Scientist: The starting design is a 71-residue minibinder: MNLTKEQEKTIREIVLKYAKLATDDEDVIRALLRFVFKEMRERLGFSAWDIYRVKFDVIKLFKRIYEELKQ

Its target is a DUF1579 domain-containing protein from Actinomycetes: MRNEAMERLDVLVGSWRTTLSDAWFLEPPDRKVPGSATIEWLGEAFVVLRWTMDGEDGQAASEMVLVLGRSDTRDAYTALYHDERGVCRVFAMTFDGTNWSLSREDPDMFQRFVAEVEPDRITGRWEASEDQGSTWRKDFDLVFEK

In silico complex, binder last:
Amino acid sequence: MRNEAMERLDVLVGSWRTTLSDAWFLEPPDRKVPGSATIEWLGEAFVVLRWTMDGEDGQAASEMVLVLGRSDTRDAYTALYHDERGVCRVFAMTFDGTNWSLSREDPDMFQRFVAEVEPDRITGRWEASEDQGSTWRKDFDLVFEK
Amino acid sequence: MNLTKEQEKTIREIVLKYAKLATDDEDVIRALLRFVFKEMRERLGFSAWDIYRVKFDVIKLFKRIYEELKQ
């Protein structure tokens, strides 16, 4: 059925409320943006995360999708990112049962997500580097709650 | 990102306005970018998500224009 490395991801599975906060690119400084995420098994093989932020003033919600998988030839997880624009990104992923990370090193930007996972709460942040990883700055905090 | 030509023109206008005030200080650049994004939300009706989706492209444009203005 599921390999042991993929079974470890079961703790992520669920329906989550999300709060984006402390985003340097938004006003006012204390702005919180609510959203939701579902993390579900796709059959017995992959885990799919769908994250949406709630729309504002009649704006349609936008959705990001991650497909989480494990290389059968390498000791590594991969997250395949897609959004409604047709953008595709490949993130390296680590997860040890508690510490969850995603990262990409692409020509436009380096990005990473770092989080601590508890049964009913995932506390994380997204960061970016504009200088090929020499310095990193927080873009925003992201918290998942059941 | 699928911006209309009119949206792109407006974004360039906003960026040019604030890039004229920039320095090599990254904290100054970041502060000016907050005003760029705020004006984009106000004039274009962009959601927070829309801003996040274009953030990197706008930052690159800002820095490119700033470098051009220095010459």

How does the binder sit?

Colleague: Its second helix rests against the target's Trp24–Phe25 loop, while its third lays Trp49, Tyr52 and Phe56 across the target's strands, with salt bridges nearby. All structures and outcomes here are computed, with no experimental confirmation.

Scientist: Binder Tyr52 touches target Phe25, Phe140 and Gln111, and Lys63 pairs with target Glu130. True or false: Tyr52→Trp + Lys63→His would boost affinity.

Colleague: False; predicted affinity stays about level, so the start remains the baseline. Tryptophan reaches target Trp51 and Trp126, perhaps offsetting the lost Gln111 hydrogen bond and Glu130 salt bridge.

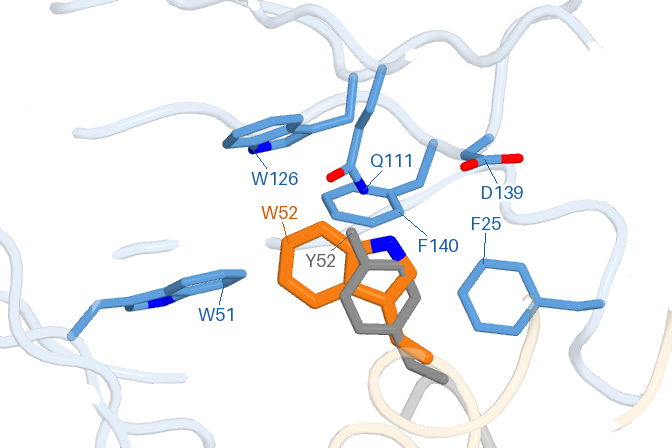
Tyr52→Trp, old side chain gray and new orange, with target Phe25, Trp51, Trp126 and Phe140 in blue. Here and below, any dashes link polar atoms that lie close in one sampled model; the description keeps to bonds found in a majority of the models.

Scientist: Binder Ala48 touches target Leu26. Does Ala48→Leu + Lys63→Gly weaken or strengthen binding?

Colleague: It weakens predicted binding. Leucine adds target Met53 and Ser62, but glycine abandons Glu130 and may destabilize the helix. Packing on target Trp24 also thins.

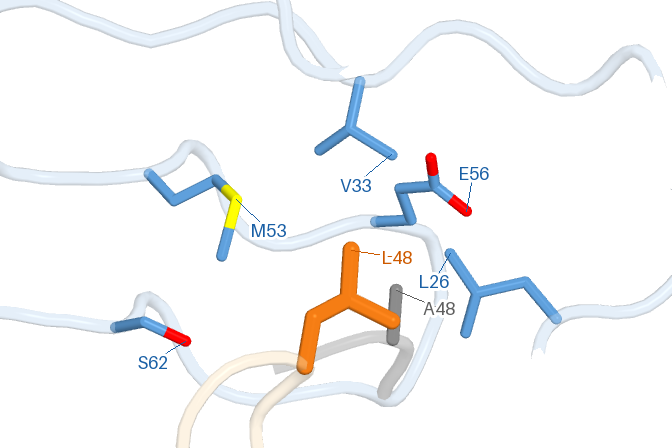
Ala48→Leu beside target Leu26, Met53 and Ser62.

Scientist: Binder Glu26 lies near target Glu130, and Lys60 grazes target Asp108. Does the Glu26→Pro + Lys60→Arg mutant bind less well than the baseline?

Colleague: No, it is predicted to bind better and becomes the baseline. Proline's backbone hydrogen-bonds to target Arg137, and arginine forms a salt bridge with Asp108. Less repulsion and more attraction may both contribute.

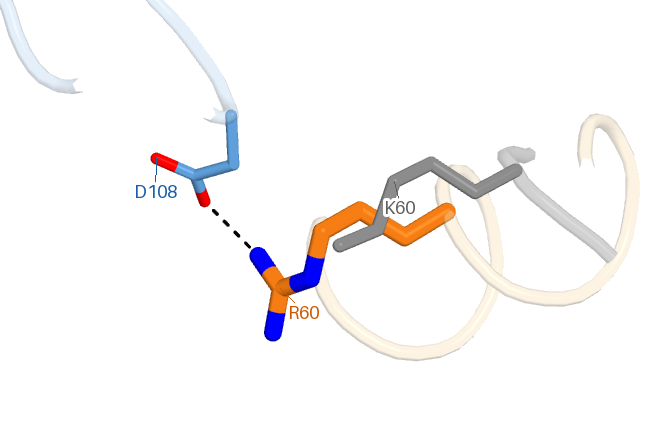
Lys60→Arg beside target Asp108.

Scientist: Binder Arg30 and Phe37 lean on target Trp24, while Phe56 covers target Met109, Gln111 and Ala128. Tell me whether Arg30→Asn + Phe37→Tyr + Phe56→Asn affects binding.

Colleague: It seems to: modelled binding weakens greatly. Tyrosine preserves its packing, but binder Asn30 leaves Trp24 and Asn56 retains only Met109. Small polar groups probably cover these surfaces poorly.

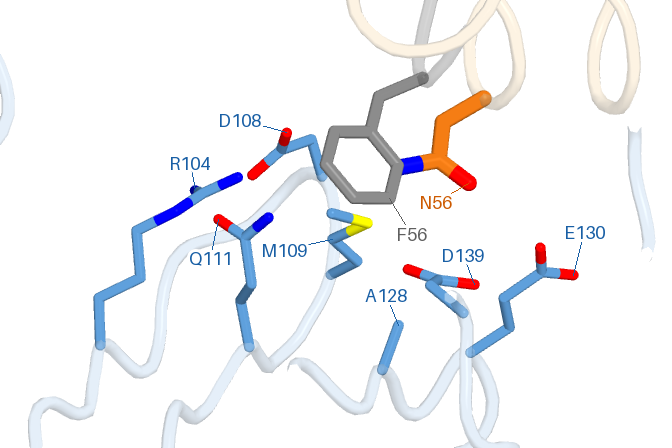
Phe56→Asn beside target Met109, Gln111 and Ala128.

Scientist: Binder Asp27 pairs with target Arg137, while Ile51 and Ile59 touch the target's Trp24 loop. Does Asp27→Gln + Ile51→Tyr + Ile59→Met reduce affinity?

Colleague: Yes, it reduces predicted affinity. Both larger residues stay on the loop, and methionine reaches target Glu130, but neutral glutamine loses the salt bridge, a plausible cost.

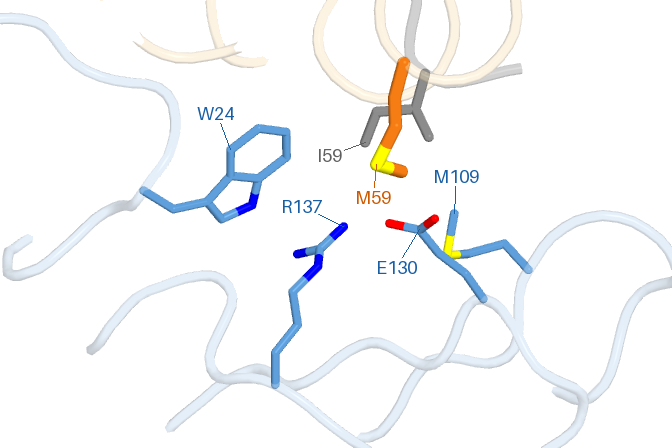
Ile59→Met beside target Trp24 and Glu130.

Scientist: Binder Phe46 has no lasting contact; Lys55 lies on target Trp24 and Phe25 and pairs with Asp139. Can you tell me whether Phe46→Tyr + Lys55→Tyr damages the interface?

Colleague: Yes, predicted binding suffers. Binder Tyr55 hydrogen-bonds to target Arg137 and Asp139, which probably cannot replace the salt bridges both lose.

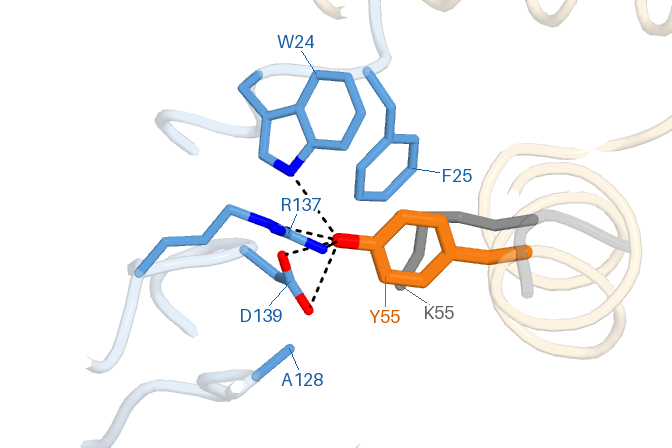
Lys55→Tyr beside target Trp24, Arg137 and Asp139.

Scientist: Binder Asn2 brushes target Arg85, and Phe56 covers the target's Met109 patch. True or false: Asn2→Lys + Phe56→Leu would boost affinity.

Colleague: False; computed affinity goes down. Lysine finds no stable partner, and leucine reaches only Met109, suggesting the patch needs a ring's breadth.

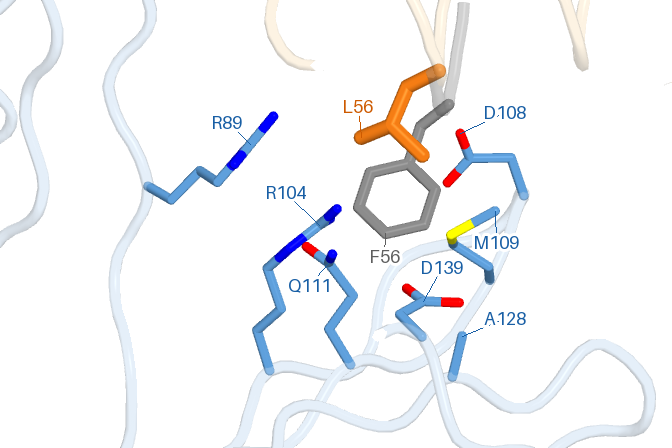
Phe56→Leu beside target Met109, Gln111 and Ala128.

Scientist: Binder Arg53 pairs with target Glu84 but adjoins Arg85; Lys55 pairs with target Asp139. Does Arg53→Tyr + Lys55→Arg weaken or strengthen binding?

Colleague: It strengthens predicted binding, giving a new baseline. Tyrosine packs along target Ser62 and Asp83 through Arg85, likely relieving repulsion between positive charges, while binder Arg55 preserves the salt bridge.

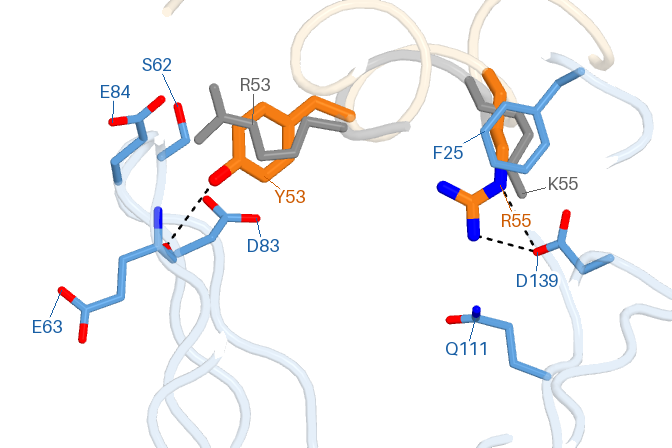
Arg53→Tyr + Lys55→Arg beside target Ser62, Asp83, Glu84 and Asp139.

Scientist: Binder Arg34 now only skims target Trp24 and Pro29; Arg55 meets target Phe25 and Asp139. Does the Arg34→Thr + Arg55→Trp mutant bind less well than the baseline?

Colleague: Yes, far less well, as modelled. Threonine makes little contact. Tryptophan lies against target Trp24, Phe25 and Asp139, probably covering that acid without balancing its charge.

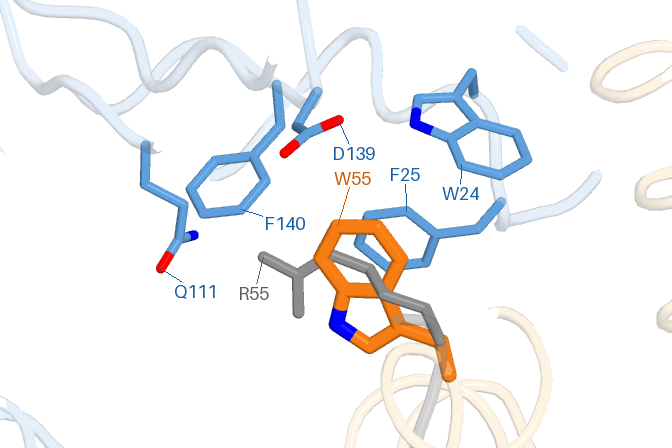
Arg55→Trp beside target Trp24, Phe25 and Asp139.

Scientist: Binder Arg55 and Phe56 hold target Asp139 and the Met109 patch. Tell me whether Arg55→Val + Phe56→Lys affects binding.

Colleague: It seems to: predicted binding weakens sharply, and the binder shifts. Valine touches target Trp24 and Phe25, and lysine target Asp108 and Met109. Losing both salt bridge and ring may unseat the helix.

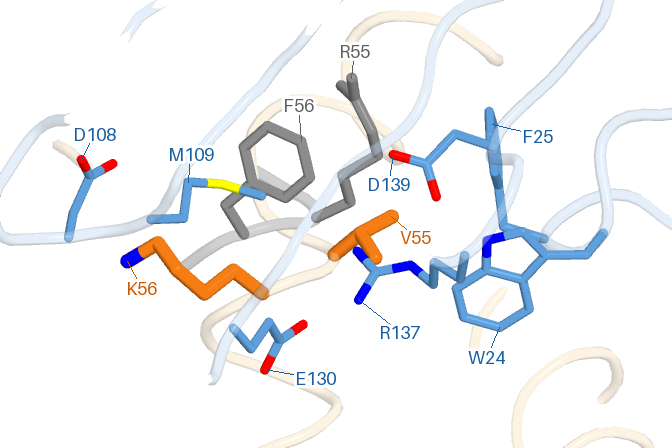
Arg55→Val + Phe56→Lys beside target Trp24, Phe25, Met109 and Asp139.

Scientist: With binder Arg34 near target Trp24 and Arg55 on target Asp139, does Arg34→Leu + Arg55→Glu reduce affinity?

Colleague: Yes, computed affinity falls steeply. Leucine packs against Trp24. Glutamate pairs with target Arg137, which loses binder Asp27, and is probably repelled by nearby Asp139.

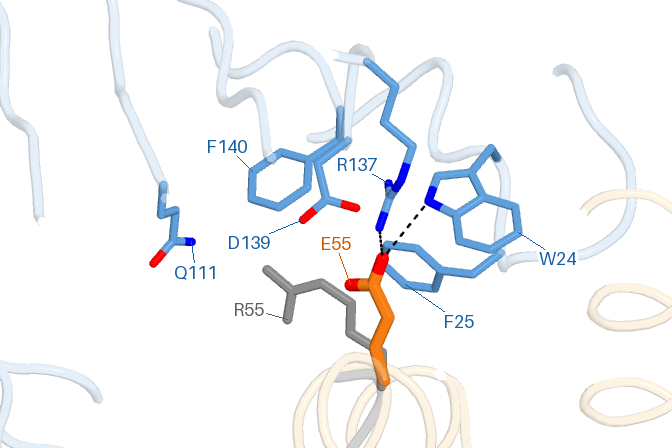
Arg55→Glu beside target Trp24, Arg137 and Asp139.

Scientist: Binder Lys38, Tyr53 and Arg55 touch the target's Glu27, Glu84 loop and Asp139, respectively. Would Lys38→Arg + Tyr53→Leu + Arg55→Lys damage the interface?

Colleague: No, it benefits predicted binding and becomes the baseline. Leucine stays on the loop, and lysine keeps Asp139. Added salt bridges may explain the gain: binder Arg38 to target Glu27, and binder Asp57 to target Arg85.

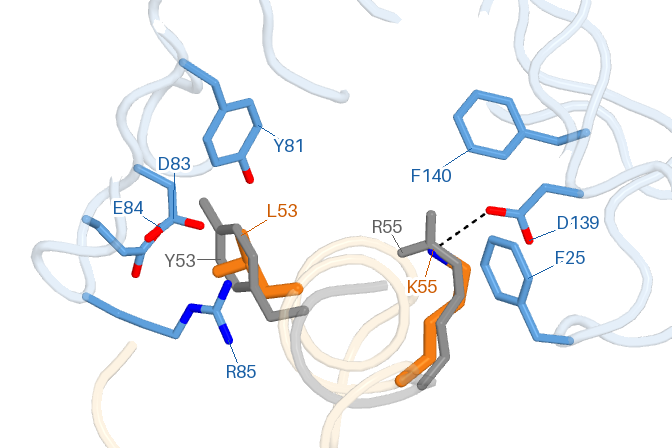
Tyr53→Leu + Arg55→Lys beside target Glu84, Arg85 and Asp139.

Scientist: Binder Asn2 touches target Arg85; Tyr52 nestles among target Phe25, Trp51, Met53 and Phe140. True or false: Asn2→Trp + Tyr52→Val would boost affinity.

Colleague: False; predicted affinity drops. Tryptophan keeps Arg85, but valine loses Trp51 and Phe140, probably underfilling this hydrophobic pocket.

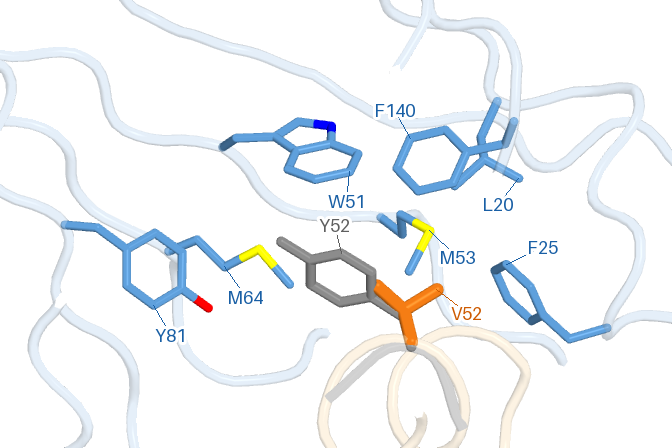
Tyr52→Val beside target Phe25, Trp51, Met53 and Phe140.

Scientist: Binder Asn2 meets target Arg85, Arg34 now hydrogen-bonds to target Trp24's backbone, and Phe37 covers target Trp24 and Phe25. Does Asn2→Asp + Arg34→Leu + Phe37→Trp weaken or strengthen binding?

Colleague: It greatly weakens predicted binding. The binder cannot be placed reliably, so contacts offer no explanation.

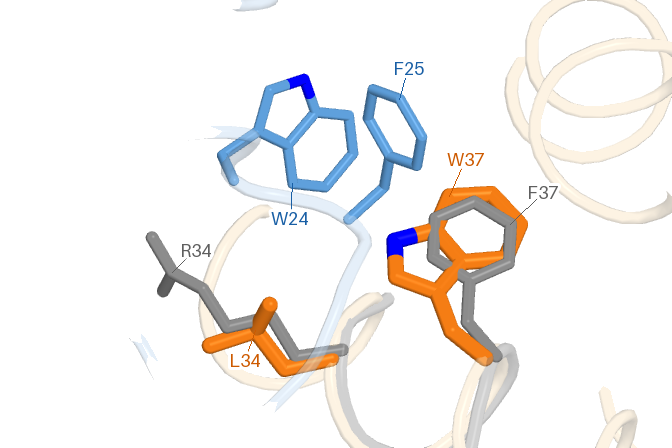
Arg34→Leu + Phe37→Trp laid onto the baseline's pose, beside target Trp24 and Phe25.

Scientist: Binder Trp49 spans the target's strands around Met53 and Ser62; Arg60 pairs with target Asp108. Does the Trp49→Ser + Arg60→Tyr mutant bind less well than the baseline?

Colleague: Yes, it is expected to bind less well. Serine keeps just Met53 and Ser62, and tyrosine contacts target Asp106, Asp108 and Met109. The missing salt bridge may matter, though neither mutation is isolated.

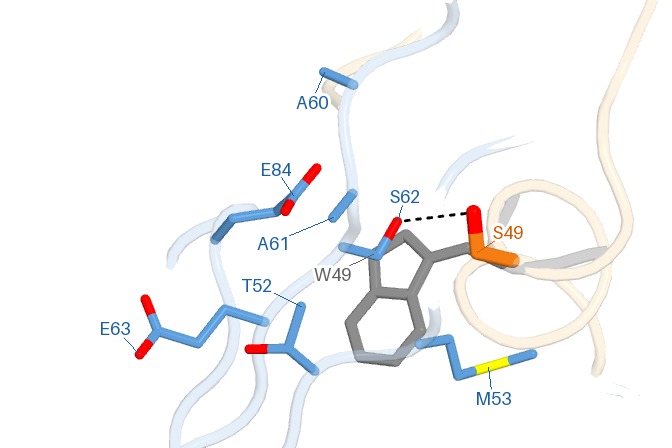
Trp49→Ser beside target Met53, Ser62 and Glu84.

Scientist: Binder Ala48 rests on target Leu26, and Arg60 on target Asp108. Tell me whether Ala48→Met + Arg60→Tyr affects binding.

Colleague: It seems to: modelled binding weakens, although methionine adds target Arg31, Val33 and Glu56. Both Arg60→Tyr mutants lose the salt bridge and binder Phe56's contact with target Ala128, casting suspicion on that mutation.

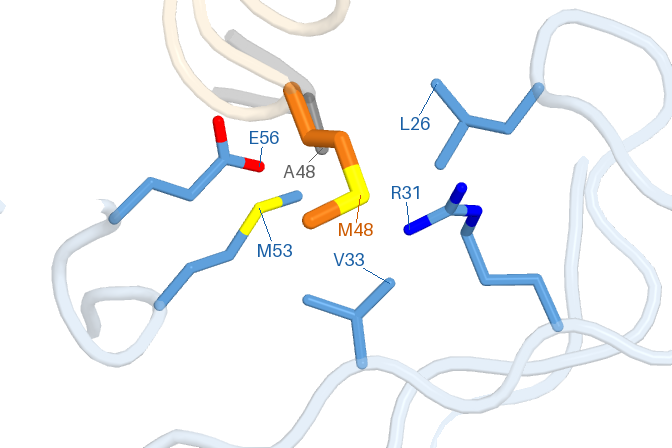
Ala48→Met beside target Leu26, Arg31, Val33 and Glu56.

Scientist: Binder Met1's backbone hydrogen-bonds to target Glu84, while Asn2 and, faintly, Val54 touch target Arg85. Does Met1→Asp + Asn2→Lys + Val54→Tyr reduce affinity?

Colleague: No, predicted affinity is about unchanged, and the baseline stays. Aspartate sits near like-charged Glu84 and lysine disengages, but tyrosine packs against Arg85, perhaps compensating.

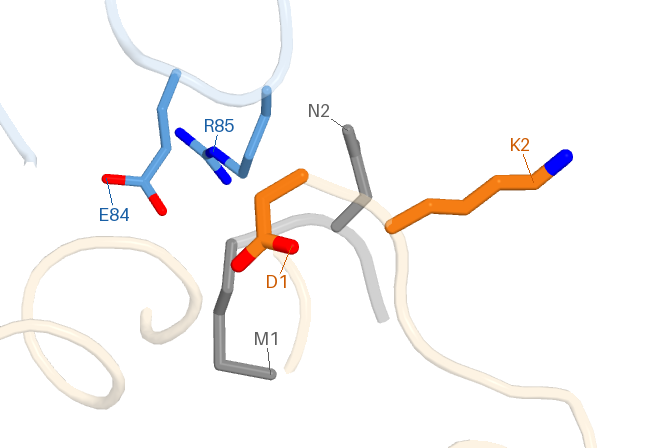
Met1→Asp + Asn2→Lys beside target Glu84 and Arg85.

Scientist: Binder Arg34 and Ala48 contact target Trp24 and Leu26, respectively. Can you tell me whether Arg34→Trp + Ala48→Gly damages the interface?

Colleague: Yes, predicted binding suffers badly. Tryptophan trades Trp24 for target Glu27, and glycine scarcely reaches Leu26, likely loosening the hold on this loop at two points.

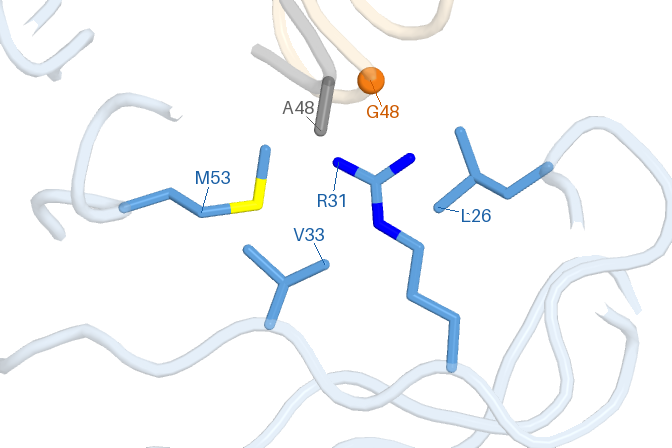
Ala48→Gly beside target Leu26, Val33 and Met53.

Scientist: Binder Trp49 covers the target's strands, and Ile51 touches target Phe25. True or false: Trp49→Ser + Ile51→Met would boost affinity.

Colleague: False; computed affinity stays roughly level. Serine hydrogen-bonds to target Ser62, and methionine adds target Leu26. Either these compensate, or the tryptophan matters less than its broad contact suggests.

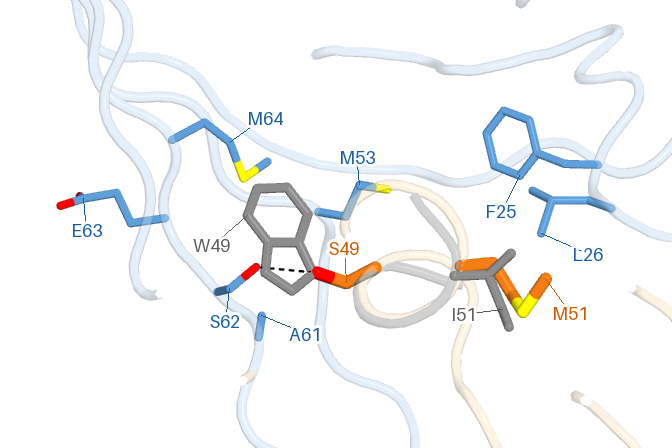
Trp49→Ser + Ile51→Met beside target Phe25, Leu26 and Ser62.

Scientist: Which design comes out best?

Colleague: The standing baseline, predicted to bind far better than the start, carries Glu26→Pro + Lys38→Arg + Arg53→Leu + Lys60→Arg: MNLTKEQEKTIREIVLKYAKLATDDPDVIRALLRFVFREMRERLGFSAWDIYLVKFDVIRLFKRIYEELKQ

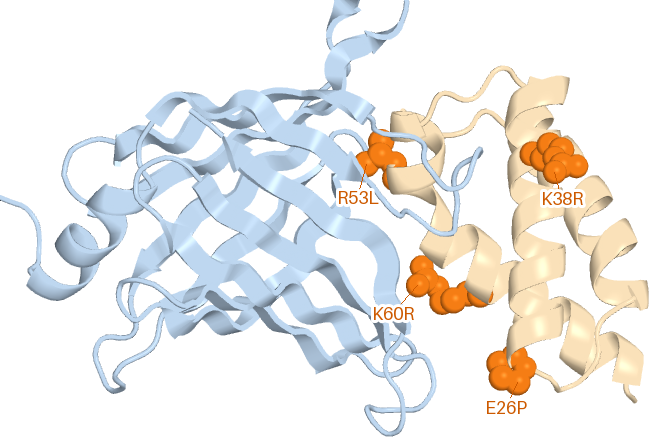
The final complex, target pale blue and binder pale orange, with side chains that differ from the start as orange spheres.

Scientist: What does this target want from a binder?

Colleague: The mutations come in groups, so individual roles are inferred. The predictions favor aromatic rings at binder positions 52 and 56, filling the target's Phe140 pocket and covering its Met109 patch. Around them they favor matched charges: lysine or arginine at 55 for target Asp139, arginines at 60 and 38 for target Asp108 and Glu27, and aspartate at 27 for target Arg137. Uncharged residues suit positions where the start faces like charges, with proline at 26 and leucine or tyrosine at 53.

They also favor keeping binder Arg34, Phe37 and Ala48 against the target's Trp24 loop, while position 49 and the amino terminus appear more tolerant. They disfavor shrinking the rings at 52 and 56, removing the positive charge at 55 or 60, and trading a salt bridge for extra packing.